# Substitutions in a minibinder against Rpo11

The starting design is a 63-residue minibinder that lays two helices against DNA-directed RNA polymerase subunit Rpo11 from Nitrososphaerota.

Target sequence: MKAELENYKSNEVNLNVSEDISILYIVQHELLNQKEVEFAGVVLKHQLKEDFSFRIVTKKSKPLDVLHKALQSSSDNAVKVKEMIESEINKEKSAGSA

Starting design: MTRAEAYRLFRRNGGASDAVEFLWERYLASDSPDDPEAFIRILERAERQLAELAALVERLARS

Computed backbone of the complex, before any changes:
């Protein structure tokens, strides 16, 4: 995985990211739930290379700090969902259900 | 477990975050779309990828 700053201003950042687009869409969704985020979007730079540009615009907060929080929140949510599904699968194996 | 049952489980347990719905689409496109343990593996991979990107972003923010 690679991530590089393409452009950085006080309230705006562009990142070049070589990663699975599903991961970037997860982060985009988390960012758009925040009032501080005016824009979050993923653009394919090269269709054959799977290189993406990730652009974030914020109101007041530093864009990289907002992005870092969104990444941590997304990771925590994935763990939470995994654990809930694992628990339901284990109940079905053990109980057979009444 | 059927695909519909797995999706209902996913939505019920993941209702706190619609963000992981993109992982559900990835699971449906996988080689094992009727195996909910394959979806768990997809979630585990996503956790690692998000954590890696978070660490990279933290380093970029410090520089």
């Amino acid at each position: 995985m690679k991530a590089e700053l393409e452009n950085y201003k006080s309230n705006e950042v562009n990142l070049n990211v070589s990663e699975d687009i599903s991961i970037l869409y997860i982060v985009q969704h988390e960012l758009l739930n925040q009032k501080e985020v005016e824009f979050a979007g993923v653009v394919l730079k090269h269709q054959l290379k799977e290189d993406f540009s990730f652009r974030i615009v914020t109101k007041k907060s530093k864009p990289l700090d907002v992005l870092h929080k969104a990444l941590q929140s997304s990771s925590d949510n994935a763990v939470k969902v995994k654990e809930m599904i694992e628990s339901e699968i284990n109940k079905e194996k053990s109980a057979g259900s009444a | 477990m059927t695909r519909a049952e797995a999706y209902r489980l996913f939505r019920r347990n993941g209702g706190a975050s619609d963000a992981v719905e993109f992982l559900w689409e990835r699971y449906l496109a996988s080689d094992s779309p009727d195996d909910p343990e394959a979806f768990i593996r997809i979630l585990e991979r996503a956790e690692r990828q998000l954590a890696e990107l978070a660490a990279l972003v933290e380093r970029l923010a410090r520089s």

Binder helix 1 rests against target Y25, I26, H29, V81 and M84, and its R26 forms a salt bridge with target D20. Helix 2 follows a long target helix from K93 back to L64, presenting hydrophobic side chains such as its own I40, L43, L50 and V57. It also reaches target E19, I23 and the target's N-terminus.

All structures and binding effects here are model predictions, and experiments might show something different. Each variant adds one substitution to the reference, the best design so far, which is initially the starting design.

## 1. E58S

The binder with E58S should bind about as avidly as the reference, according to the prediction. Binder E58, on helix 2, only grazes target H68, and serine does the same. Such a marginal contact seems to depend little on charge or length. The substitution is not kept.

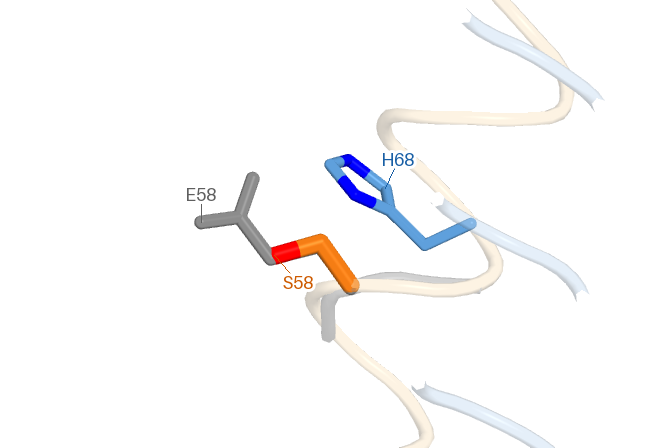
E58S beside target H68, with the old side chain in gray, the new one in orange and target residues in blue. The close-ups each come from a single predicted structure, whose polar contacts are dashed; the text goes by what most predictions agree on, which may be fewer bonds.

## 2. L56I

The predicted binding call for L56I is essentially no change. Both isomers lie against target M1 and A3 from late in helix 2, so this patch appears tolerant of where the side chain branches. Binder A19 loses touch with target I26 at no evident cost. The reference retains leucine.

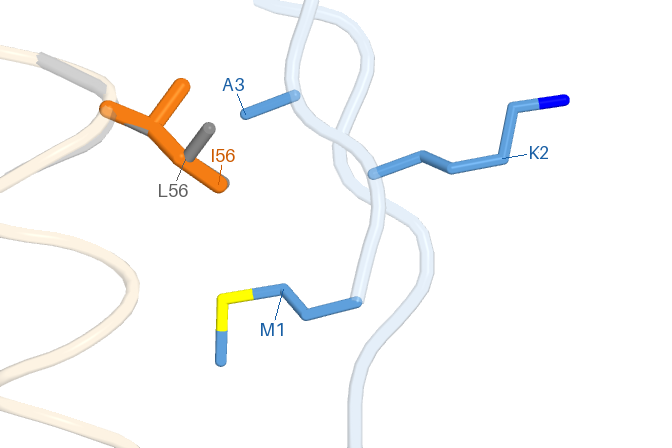
L56I with target M1, K2 and A3.

## 3. P36V

Built from the reference, the P36V variant is modelled as neither clearly stronger nor weaker. Proline, at the start of helix 2, leans on target I89. Valine supplies a similarly small nonpolar surface to the same partner, which may explain the tie. Proline stays.

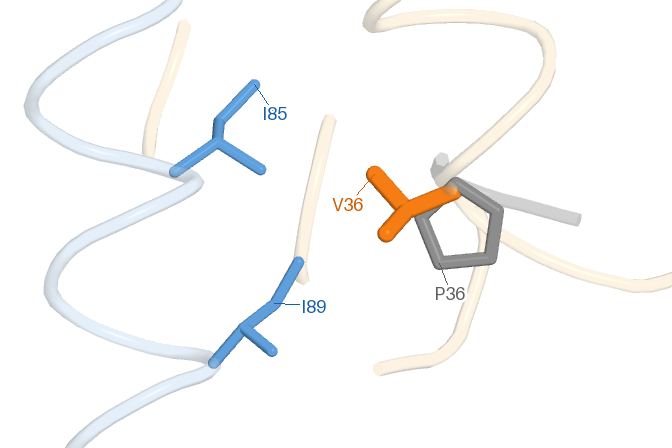
P36V with target I85 and I89.

## 4. E47I

E47I is expected to leave binding much as it is. Binder E47, midway along helix 2, touches target V79, and isoleucine reaches target A78 as well. A hydrophobic side chain suits these neighbours, yet the added contact brings no clear benefit and the substitution is set aside.

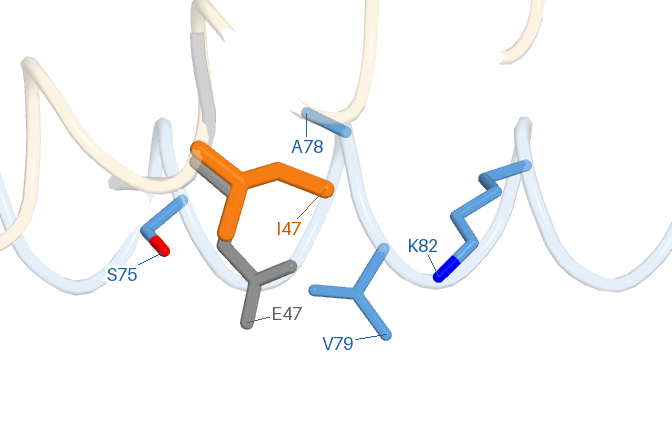
E47I with target S75, A78, V79 and K82.

## 5. F22P

If F22P is introduced, the computed verdict for binding is improvement. On helix 1, phenylalanine lies against target Y25 and I26; proline keeps both and adds target S22. Elsewhere, binder M1 meets target I89 and E92, and binder A16 meets target N77. Binder D18, A19 and P36 lose their respective contacts with target H29, I26 and I89.

Proline is compact and restricts the backbone, often disrupting helices. These scattered changes suggest that here it lets the binder settle differently, so the benefit may extend beyond the local contact. F22P becomes part of the reference.

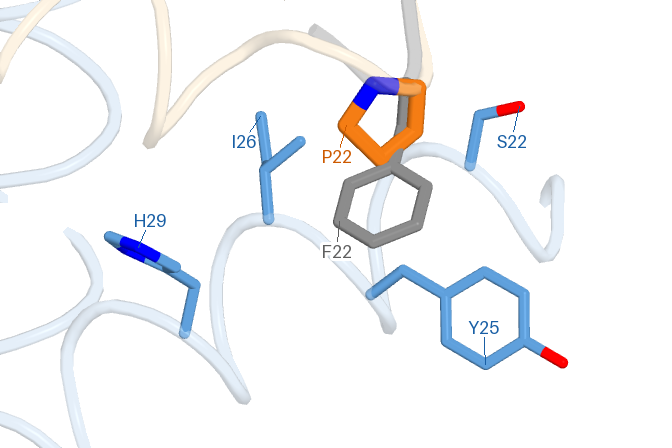
F22P with target S22, Y25, I26 and H29.

## 6. L43Q

The binder with L43Q is predicted to bind less avidly than the reference. Binder L43, on helix 2, nestles among target A78, V81 and K82. Glutamine loses target V81, and binder P22 and L50 part from target Y25 and I26, respectively. New contacts with target I89 do not compensate. A polar amide is probably a poor match for this largely nonpolar site, and leucine remains.

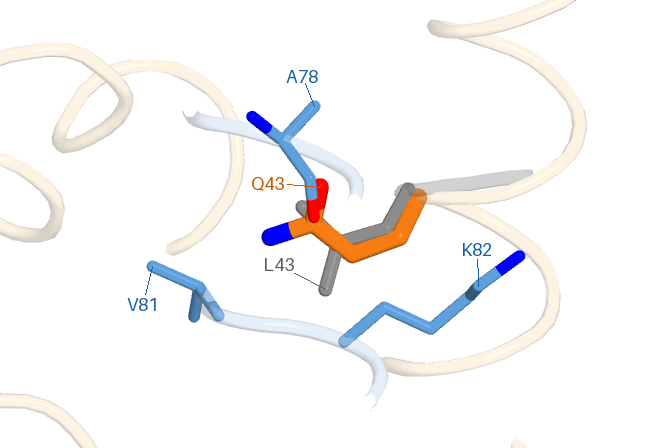
L43Q with target A78, V81 and K82.

## 7. L60Y

For L60Y, the computed binding call is no real change. Near the end of helix 2, either residue contacts target L5. The larger ring finds no new partner, while binder L50 slips from target I26 and binder L56 from target M1. The site seems to tolerate bulk without rewarding it, and tyrosine is not adopted.

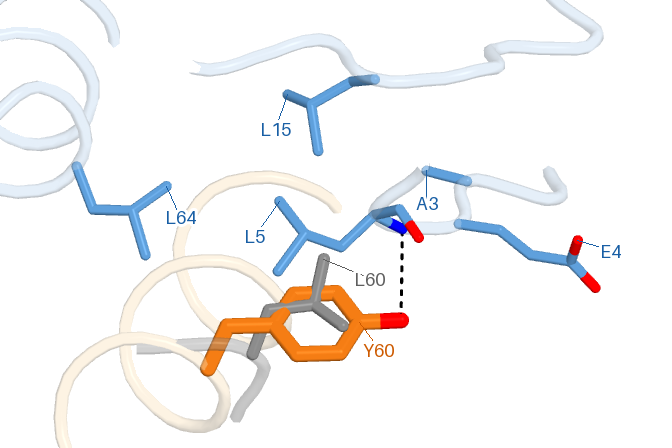
L60Y with target A3, E4, L5, L15 and L64.

## 8. Q49R

The Q49R variant, built from the reference, is predicted to be the stronger binder. Binder Q49, on helix 2, sits against target E19 and I23. Arginine preserves these contacts, extends to target M1 and forms a salt bridge with target E19. Binder R45, a helical turn away, now pairs with that glutamate too, while binder V20 gains target I26 and binder L23 gains target S22.

Arginine plausibly suits this spot because its long stem covers nonpolar surface and its positive tip complements the acid. The reference now carries F22P and Q49R.

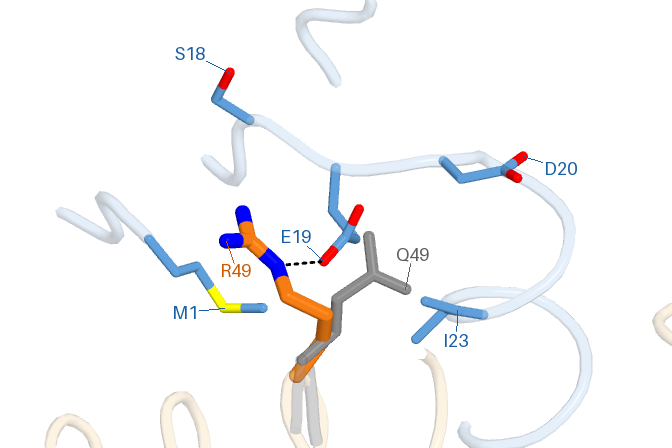
Q49R with target M1, S18, E19, D20 and I23.

## 9. A16V

A16V is expected to leave binding about the same. On helix 1, alanine already reaches target N77 and K80, and the bulkier valine has the same partners. Binder A19 loses target N77 and binder V20 loses target I26, apparently with little consequence. Alanine is retained.

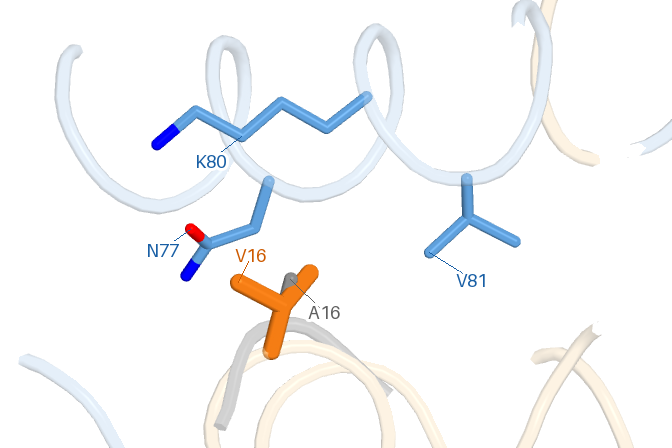
A16V with target N77, K80 and V81.

## 10. M1F

With M1F introduced, the predicted verdict for binding is impairment. Binder M1, in the N-terminal loop, lies along target E88, I89 and E92, with a backbone hydrogen bond to E92. Phenylalanine still touches both glutamates but loses I89 and the hydrogen bond. Its rigid ring may fit less well than flexible methionine, and a new contact between binder L9 and target I85 does not make up the difference. The reference is unchanged.

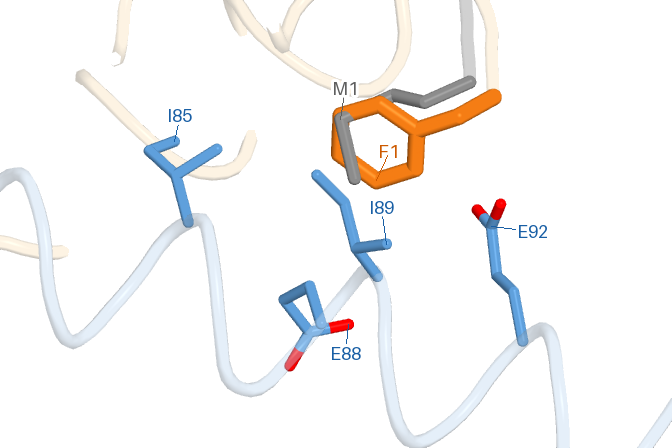
Binder M1F with target I85, E88, I89 and E92.

## 11. A61L

The binder with A61L should, by prediction, bind about as avidly as the reference. At the far end of helix 2, alanine and leucine both meet target L64, so the extra carbons seem to add little. Binder M1 also stops resting against target E92. The substitution is not carried forward.

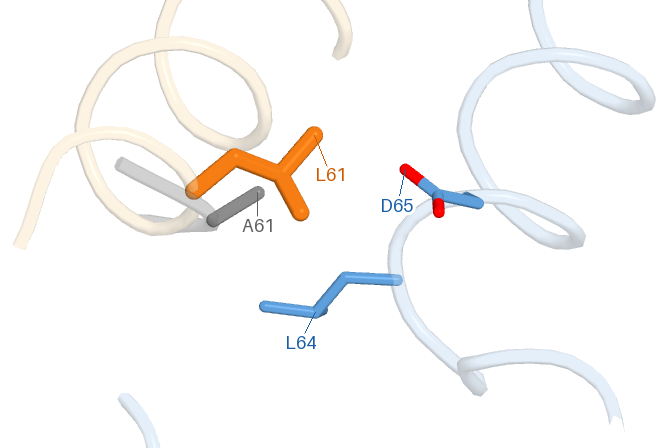
A61L with target L64 and D65.

## 12. I40A

The modelled binding call for I40A is a loss. Binder I40, on helix 2, fills the space between target K82, I85 and E86, which alanine scarcely reaches. Shortening it probably leaves a gap against the target's isoleucine and the hydrocarbon stems of its charged neighbours. Contacts gained elsewhere, with target D20 and I89, do not offset the loss. Isoleucine stays.

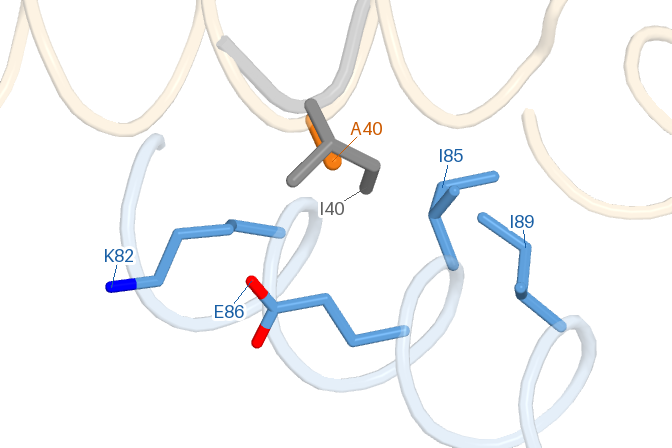
I40A with target K82, I85, E86 and I89.

## 13. M1Y

Made from the reference, the M1Y variant is computed to be the weaker binder. Tyrosine makes no consistent contact with the target, giving up methionine's hold on target E88, I89 and E92, including the backbone hydrogen bond. Together with M1F, this suggests that an aromatic ring fits poorly at the binder's N-terminus. Methionine is kept.

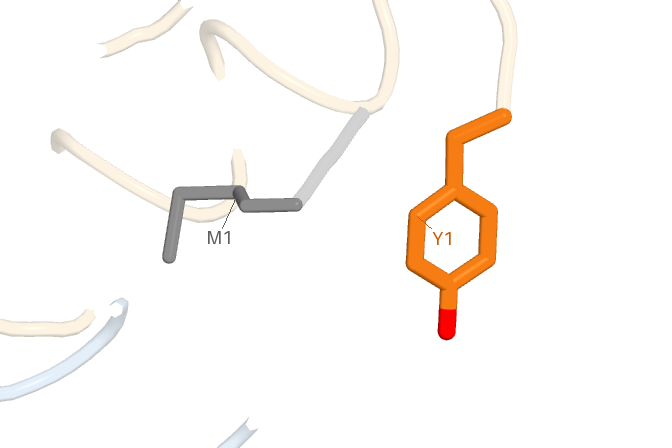
Binder M1Y, with the old binder laid onto the new pose and no target residue near enough to draw.

## 14. E5D

E5D is expected to leave binding roughly as is. Binder E5, on helix 1, sits near the likewise negative target E92. Aspartate is shorter but keeps both the charge and the proximity, so any repulsion presumably persists. Binder M1 loses its packing against target E92 without clear effect. The reference keeps glutamate.

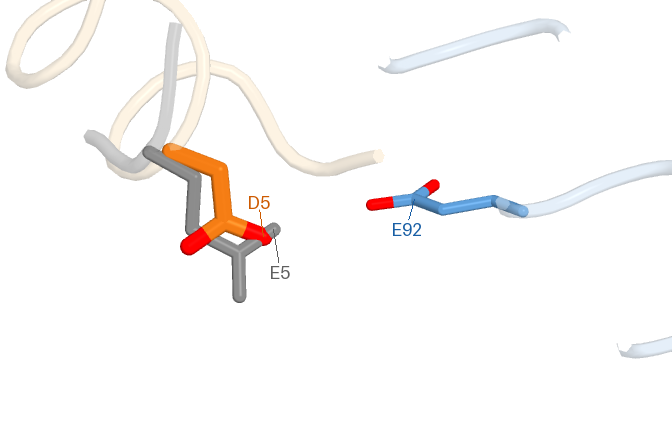
E5D with target E92.

## 15. L50I

If L50I is introduced, the predicted verdict for binding is no appreciable change. Binder L50, on helix 2, contacts target I23, S74 and S75. Isoleucine adds target I26 and L71, while binder R26 gains packing against target D20 and binder V57 loses target H68. Both isomers appear to fill the site adequately, and touching more residues need not mean a better fit. Leucine remains.

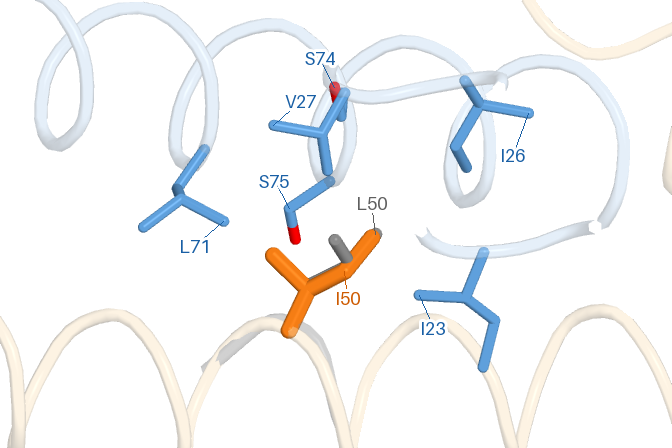
L50I with target I23, I26, V27, L71, S74 and S75.

## 16. A61Y

The binder with A61Y is expected to bind less avidly than the reference. Alanine touches only target L64, whereas tyrosine also reaches target K62 and D65, hydrogen bonding to the latter. Binder E58 gains a hydrogen bond to target H68, but binder V57 loses target L71 and binder V20 loses target I26.

The local gains do not explain the result. Since leucine is tolerated here, the still larger ring may disturb the seating of nearby binder V57. The substitution is dropped.

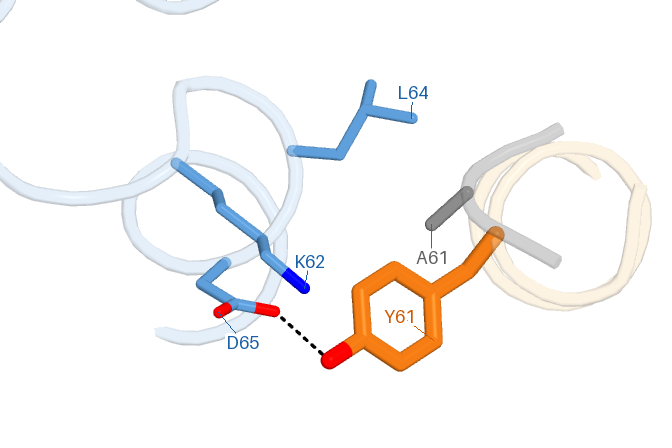
A61Y with target K62, L64 and D65.

## The final design and what the target favors

The best design carries F22P and Q49R and is predicted to bind far better than the starting design, with a confidently modelled interface.

Final design: MTRAEAYRLFRRNGGASDAVEPLWERYLASDSPDDPEAFIRILERAERRLAELAALVERLARS

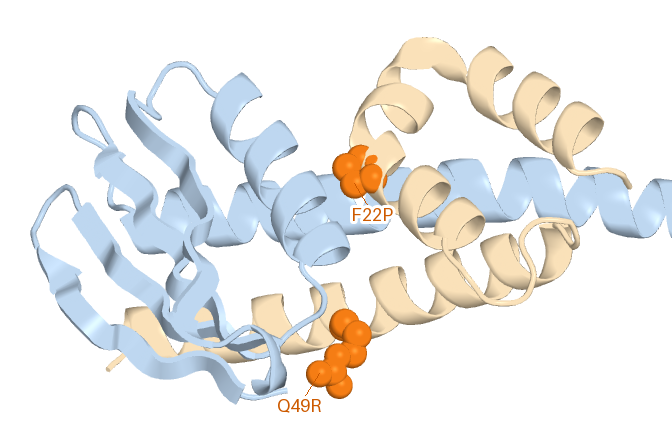
The final complex, with the target in pale blue, the binder in pale orange and the side chains from F22P and Q49R as orange spheres.

The predictions favor a hydrophobic face on binder helix 2. Substantial aliphatic side chains suit positions 40 and 43, against target I85 and V81, and either leucine or isoleucine serves at 50. Binder L53 and V57 continue that face, although neither is varied. Beside it, arginine at 49 complements target E19. On helix 1, proline is preferred to phenylalanine at 22, facing target S22, Y25 and I26, and the binder's N-terminal methionine suits the surface around target I89 and E92.

The predictions argue against shrinking binder I40 to alanine, replacing L43 with polar glutamine, or placing phenylalanine or tyrosine at position 1 or tyrosine at 61. Binder positions 5, 16, 36, 47, 56, 58 and 60 accept the substitutions tried without clear gain. Overall, the modelled target favors matching shape and charge over added bulk.